# Minibinder mutations against a peptidase C39-like domain-containing protein

Target sequence: MRQLALQRRLRGHLPRAPGVVTRLGSLTDLETLIAAGIPAITSQSFLAEELTGAGYGTSGHLMTVIGFTADGDVIANDPASDDDQAVRRVYQRREWENVWLRTKRYNASGKVVSGTGGVCYLYFPARPTPRQRKALAAVGVR

Starting binder: QVYEAPRRAAQYANLAVAMLQRPQYAGGLERAVEERRAGDPEAFRRTFDALEPRLKALARSKGVHLSDEEAEDLLGFIVSVHDFMQ

Here is the predicted structure of the unmutated complex.
């Protein structure tokens, strides 16, 4: 049994990446994943006024969506701080839908540029549970 | 309804985001992606193995212990995300 880990280190095989890169079309799809215990890393871009409570604008920024409130608002970890408690934010559902799902947006100069189009990075173990597998299939992830 | 990911799953995602977005990791991740794209598995493995203890140290700084298997799996995901972002 202990030789399995040594065999992986000695065999020279490239590690397989668990998880997937995908685009989702809705926060409802994301809720399905979170409810199954699959956190999602999302990329969003916005002017400061487009995401109330962020306190900054960005041309692309990763956050972790870790949950949803009872009202359907987004609970996210923002990596701007080293302290997980200090980075936990609740964002309005309507604003998150806008800044994450749109394919076009205005930048700070008023020019039309690309949005992030619902891109997310889903991490799950190499052997997902039946519940995780069902949720992934439901949102169209192989 | 309030839905939150399990604590451990959230810890993995938070570590991945930290490593992907902090500048001290960028050079190693860029090299790993370049080596994978070039089809140089020996160079890729050396770079990957050098990054793994750095991921474990990052996790420890947040009070998280990663096993060798967990660190290898999570780092593989991190490199794949970085590759996509290029």
């Amino acid at each position: 049994m202990r030789q399995l880990a040594l065999q992986r280190r000695l065999r020279g095989h490239l590690p397989r990446a668990p998880g997937v890169v995908t685009r989702l079309g809705s926060l409802t799809d994301l809720e399905t994943l979170i409810a199954a215990g699959i956190p999602a890393i999302t990329s969003q871009s916005f002017l400061a006024e487009e995401l109330t409570g962020a306190g900054y604008g960005t041309s692309g920024h990763l956050m972790t969506v870790i949950g949803f409130t009872a009202d359907g608002d987004v609970i996210a970890n923002d990596p701007a701080s080293d302290d997980d408690q200090a980075v936990r934010r609740v964002y309005q559902r309507r604003e998150w839908e806008n800044v994450w799902l749109r394919t076009k947006r205005y930048n700070a100069s008023g020019k039309v540029v690309s949005g992030t189009g619902g891109v997310c990075y889903l991490y799950f173990p190499a052997r997902p549970t039946p519940r995780q597998r069902k949720a992934l299939a439901a949102v169209g992830v192989r | 309804q309030v839905y939150e990911a399990p604590r451990r799953a959230a810890q993995y995602a938070n570590l991945a985001v930290a490593m992907l977005q902090r500048p001290q990791y960028a050079g190693g991740l860029e090299r790993a992606v370049e080596e994978r794209r070039a089809g140089d598995p020996e160079a890729f493995r050396r770079t990957f193995d050098a990054l793994e203890p750095r991921l474990k140290a990052l996790a420890r700084s947040k009070g998280v212990h990663l096993s060798d298997e967990e660190a290898e799996d999570l780092l593989g995901f991190i490199v794949s995300v970085h590759d996509f972002m290029q």

All structures and binding outcomes here come from computation, and none has been measured.

## L74F, F84H and M85R

In the L74F/F84H/M85R variant, predicted binding is stronger than in the starting design, so it becomes the incumbent. Binder His84 loses phenylalanine's contact with target Val119, but still packs against Val21 and Tyr121 and adds a hydrogen bond to the latter. Binder Phe74 and Arg85 keep their predecessors' partners, target Tyr123 and Leu62 respectively. The hydrogen bond may help, but no mutation can be credited separately.

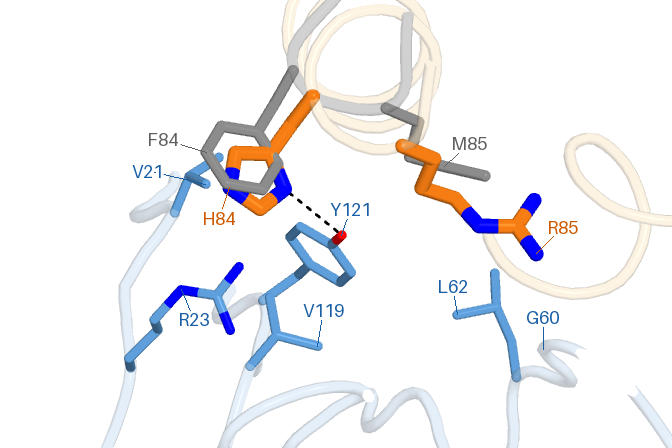
F84H and M85R near target Val21, Leu62 and Tyr121, with old side chains gray, new ones orange and target residues blue. These views use one predicted model apiece and draw its polar contacts as dashes; some don't hold up in repeat predictions, and the text doesn't count them.

## K62D and E70I

Taken together, K62D and E70I appear binding-neutral in the prediction, and the incumbent stays. Binder Lys62 only grazes target Asp84, and its replacement has no stable partner. Binder position 70 brushes target Tyr123 with either side chain. Such marginal contacts probably contribute little.

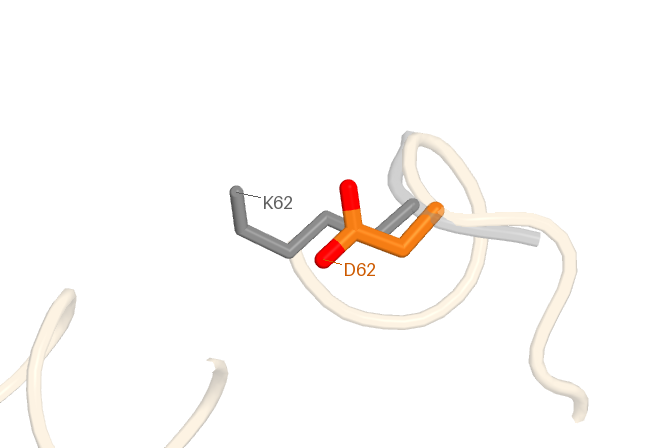
K62D, with the old binder overlaid on the new pose and no target residue near enough to draw.

## A5Q and F77E

The sequence containing A5Q and F77E is predicted to bind far more loosely and is dropped. Phe77, in binder helix 4, lies against target Gly19, Ile41 and Tyr121 through Tyr123. Glu77 abandons this largely nonpolar patch for target Ala17 and Pro18, and the pose shifts. Binder Gln5 adds a hydrogen bond to the backbone of target Ile34. Replacing the ring with a charge is the likelier cause, though it is not isolated.

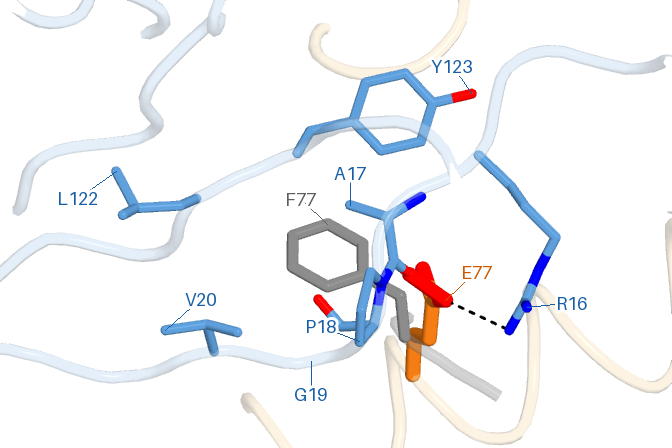
F77E beside target Ala17, Pro18, Gly19 and Tyr123.

## Q1W and F74V

The Q1W/F74V variant has a weaker computed bond with the target than the incumbent and is set aside. At the binder's N-terminus, Trp1 turns a glancing contact with target Ala70 into packing and backbone hydrogen bonding. Binder Val74 still meets target Tyr123, but may cover its ring less well than phenylalanine. Either mutation could be responsible.

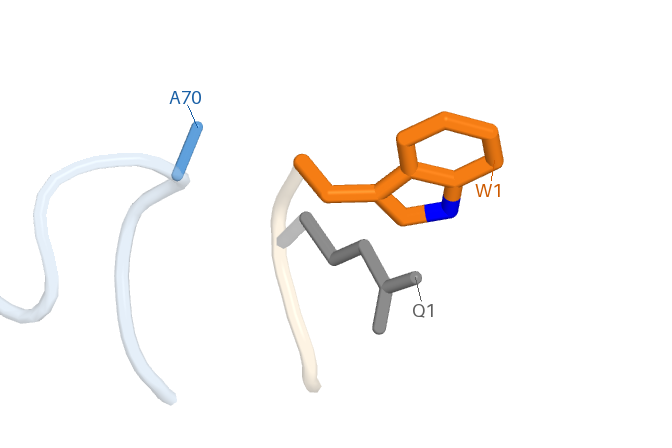
Q1W next to target Ala70.

## V17L

Taken on its own, V17L appears to disfavor modelled binding, so valine stays. In binder helix 1, Val17 sits against target Ile41, Leu62 and Pro79. Leucine leaves Ile41 and reaches Met63 and Thr64. The pose moves, and binder Gln21 loses its hydrogen bond to the target's Leu62 backbone, suggesting that the longer side chain does not fit.

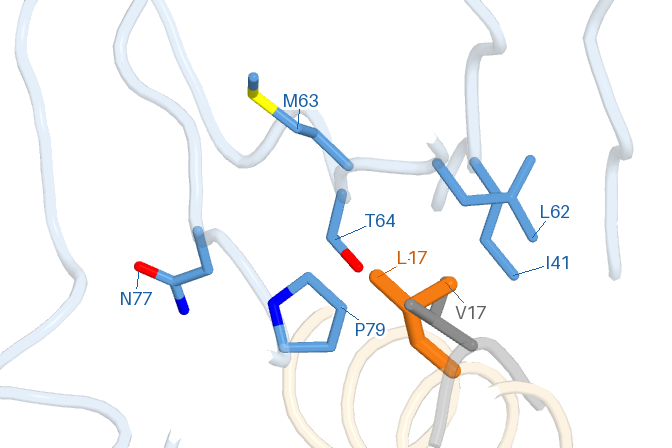
V17L among target Ile41, Leu62, Met63, Thr64 and Pro79.

## A10V and S80N

The sequence containing A10V and S80N is expected to bind more tightly and becomes the incumbent. In binder helix 1, Ala10 hardly reaches target Pro39 and Ile66, whereas valine packs against both. Binder position 80 has no lasting target contact before or after. Filling a small hydrophobic gap plausibly explains the gain, although Asn80 could contribute indirectly.

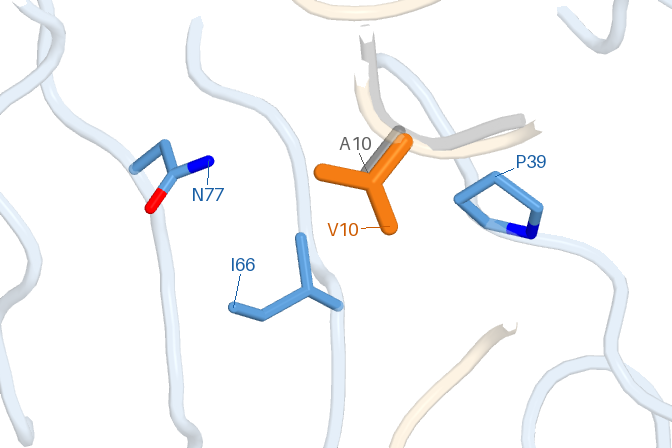
A10V beside target Pro39 and Ile66.

## A13W

In the A13W variant, predicted binding is far weaker than in the incumbent, which stays. Binder Ala13 fits against target Pro39, Ile41 and Thr64. Tryptophan adds target Ala40, Tyr123 and a hydrogen bond to the Pro39 backbone. However, binder Ala5 and Pro6 lose target Gly37, and binder Val10 loses Pro39. The bulky ring probably wedges the neighboring segment away.

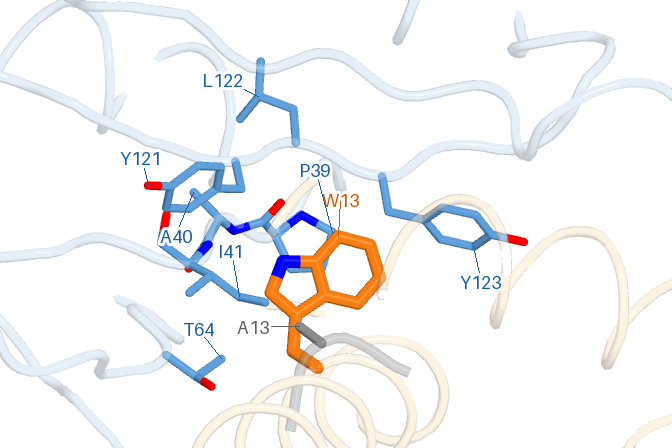
A13W among target Pro39, Ala40, Ile41, Thr64 and Tyr123.

## N14L, R45F and R85Q

As a set, N14L, R45F and R85Q appear to disfavor computed binding and are discarded. Binder Asn14 hydrogen-bonds to target Thr64 and Asn77, while leucine can only pack against them. In binder helix 3, Phe45 trades target Arg2 for Arg9, His13 and Pro15, and binder Gln85 stays on target Leu62. The lost hydrogen bonds are a plausible, unisolated cause.

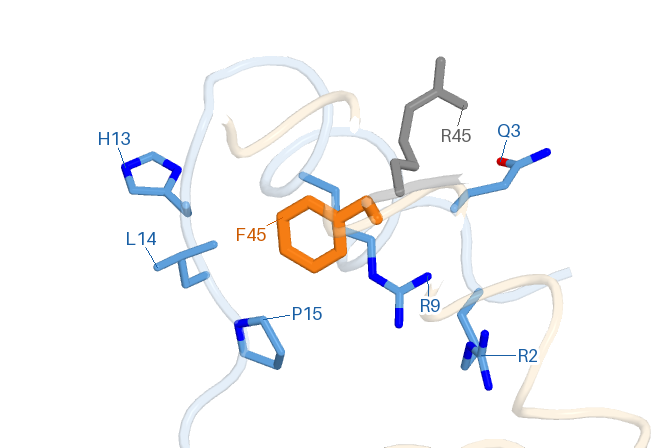
R45F near target Arg2, Arg9, His13 and Pro15.

## V81W

The sequence containing V81W is predicted to bind much more loosely, so Val81 remains. In binder helix 4, this valine rests on target Tyr121. Tryptophan also reaches target Val21, Ile41, Leu62 and Cys120, but binder Val10, Tyr12 and Ala13 lose target Pro39, Pro125 and Thr64, respectively. The extra bulk seems to unseat helix 1.

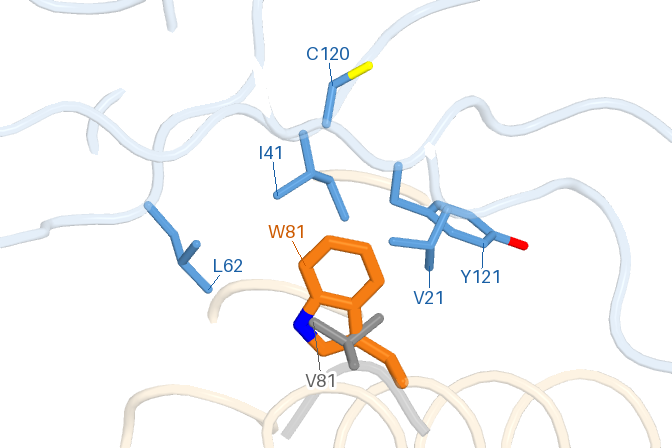
V81W among target Val21, Ile41, Leu62, Cys120 and Tyr121.

## F77W and V81S

In the F77W/V81S variant, the modelled bond with the target is far weaker, and the incumbent holds. Binder Trp77 keeps phenylalanine's partners, adds target Ala17 and Ile41, and hydrogen-bonds to the Leu122 backbone. Binder Ser81 still touches target Tyr121 but offers less nonpolar surface. Helix 1 again loses packing. Crowding at 77, poorer filling at 81, or both could be responsible.

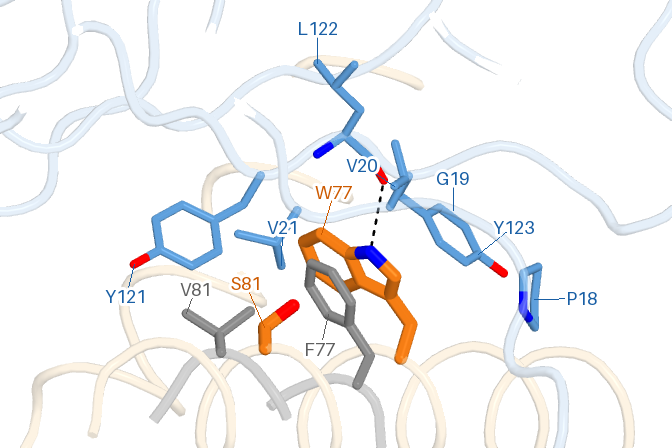
F77W and V81S near target Gly19, Tyr121, Leu122 and Tyr123.

## Y12L

By itself, Y12L appears to disfavor predicted binding and is not kept. Tyr12, in binder helix 1, spans target Tyr123 and Pro125, while leucine reaches only Tyr123. Aromatic rings pack well against proline, which may explain the preference.

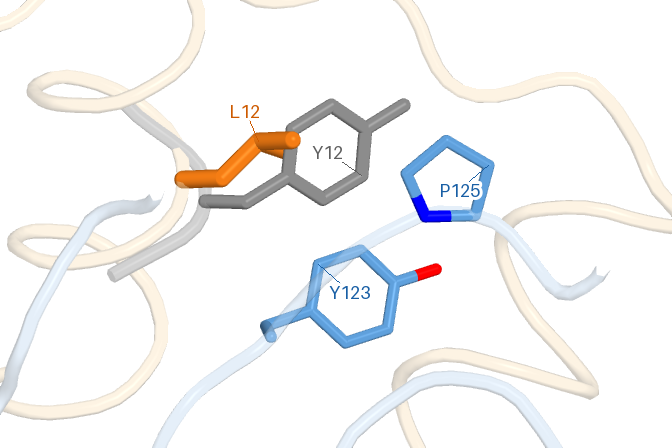
Y12L beside target Tyr123 and Pro125.

## E72D and H84D

The sequence containing E72D and H84D is expected to bind about as tightly as the incumbent, which stays. Shortening binder Glu72 moves its salt bridge from target Arg9 to Arg8. Binder Asp84 preserves histidine's packing and its hydrogen bond to target Tyr121, and adds a salt bridge to target Arg23. The extra charge pair brings no evident net gain.

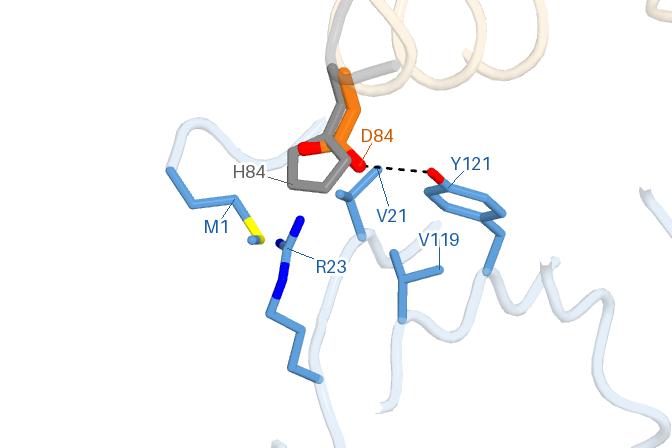
H84D near target Val21, Arg23 and Tyr121.

## Q1R, E4Q and P23Y

In the Q1R/E4Q/P23Y variant, computed binding is about as strong as in the incumbent, and nothing carries forward. Binder Gln4 gives up glutamate's salt bridge with target Arg88 and its packing on Ile75. Binder Arg1 and Tyr23 find no stable partners, replacing residues with little or no contact. The salt bridge seems dispensable, at least in this combination.

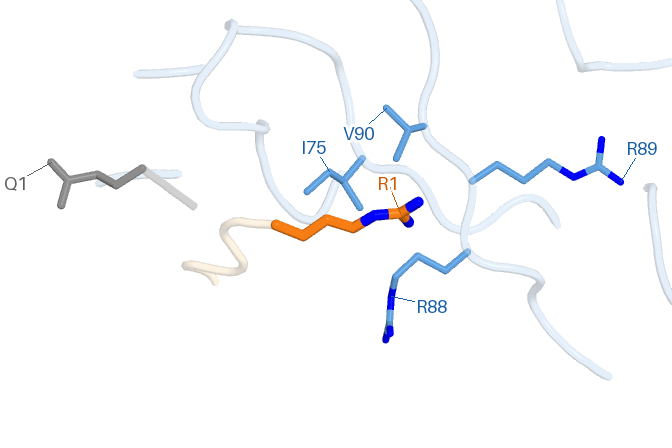
Q1R near target Ile75 and Arg88, with the old binder overlaid on the new pose.

## N14D

Taken on its own, N14D appears to favor predicted binding, giving a new incumbent. Like asparagine, binder Asp14 hydrogen-bonds to target Thr64 and Asn77 and packs against the latter. A carboxylate may accept these bonds more strongly, but the unchanged contacts do not explain the gain.

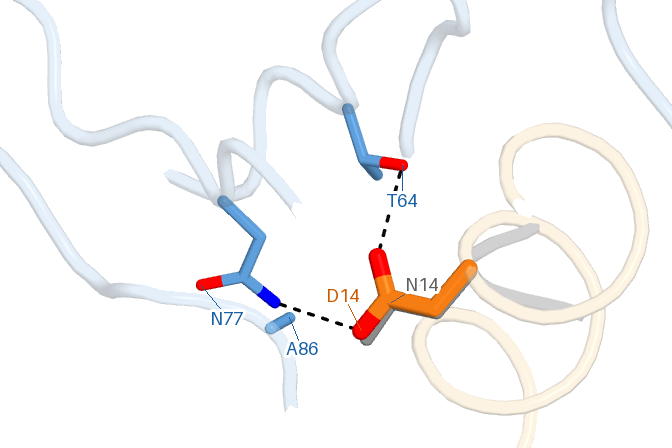
N14D beside target Thr64 and Asn77.

## D14S and V17Y

The sequence containing D14S and V17Y is modelled as binding far more loosely and is dropped. Binder Ser14, apparently too short, loses the hydrogen bonds to target Thr64 and Asn77. Binder Tyr17 keeps target Leu62 and Pro79 but, like leucine earlier, loses Ile41. Both changes may contribute.

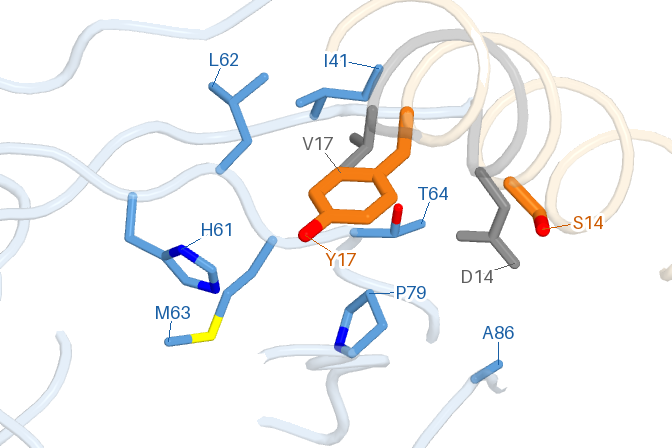
D14S and V17Y near target Ile41, Leu62, Thr64 and Pro79.

## R45K

In the R45K variant, predicted binding is about as strong as in the incumbent, so arginine stays. Binder Arg45 packs against target Arg9 and Leu10 and hydrogen-bonds to the Arg9 backbone. Lysine holds no stable contact, suggesting that these interactions add little.

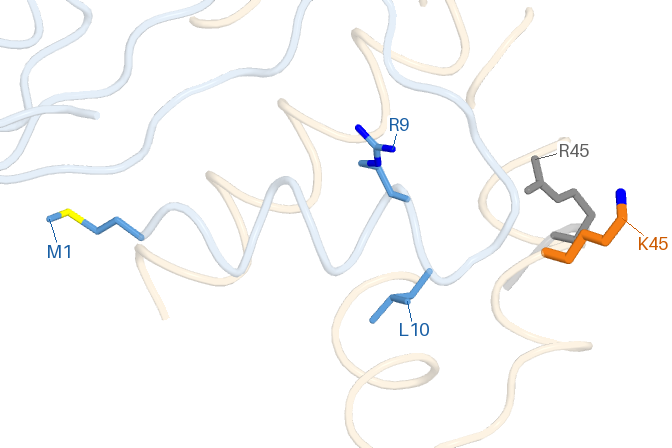
R45K near target Arg9 and Leu10.

## The resulting design

Best sequence overall: QVYEAPRRAVQYADLAVAMLQRPQYAGGLERAVEERRAGDPEAFRRTFDALEPRLKALARSKGVHLSDEEAEDFLGFIVNVHDHRQ

This binder carries A10V, N14D, L74F, S80N, F84H and M85R. Its predicted binding is far better than the starting design's, and its interface is modelled with confidence.

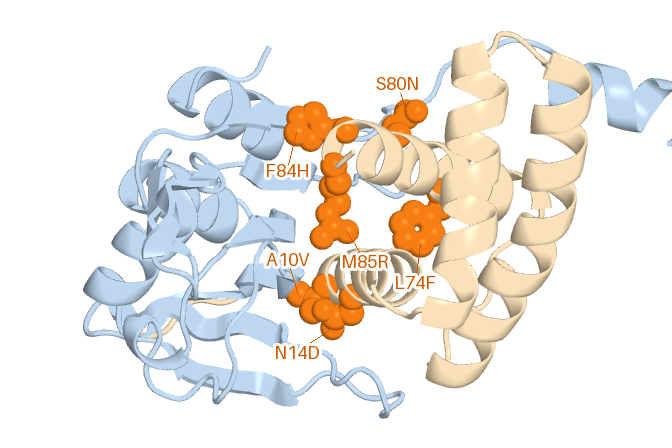
The whole final complex, with the target pale blue, the binder pale orange and the changed side chains as orange spheres.

## What this target wants

The predictions favor closely fitted side chains on binder helices 1 and 4, alongside an N-terminal loop whose backbone pairs with target Ile66 and Phe68. In helix 1, they favor small nonpolar residues: Val10 against target Pro39 and Ile66, Ala13 against Ile41 and Thr64, and Val17 against Ile41, Leu62 and Pro79. Binder position 12 prefers tyrosine over leucine, and position 14 does best with aspartate bonding to target Thr64 and Asn77.

In helix 4, the favored arrangement places Phe74, Phe77 and Val81 on the patch around target Tyr121 and Tyr123, with a polar residue at binder position 84 hydrogen-bonding to Tyr121. Most of these helix 4 preferences rest on combined mutations.

The predictions argue against extra bulk at binder positions 13, 17 and 81, and probably against charge or tryptophan at 77 and losing the hydrogen bonds at 14. Peripheral salt bridges seem to matter little, and a larger side chain that gains contacts can cost packing elsewhere.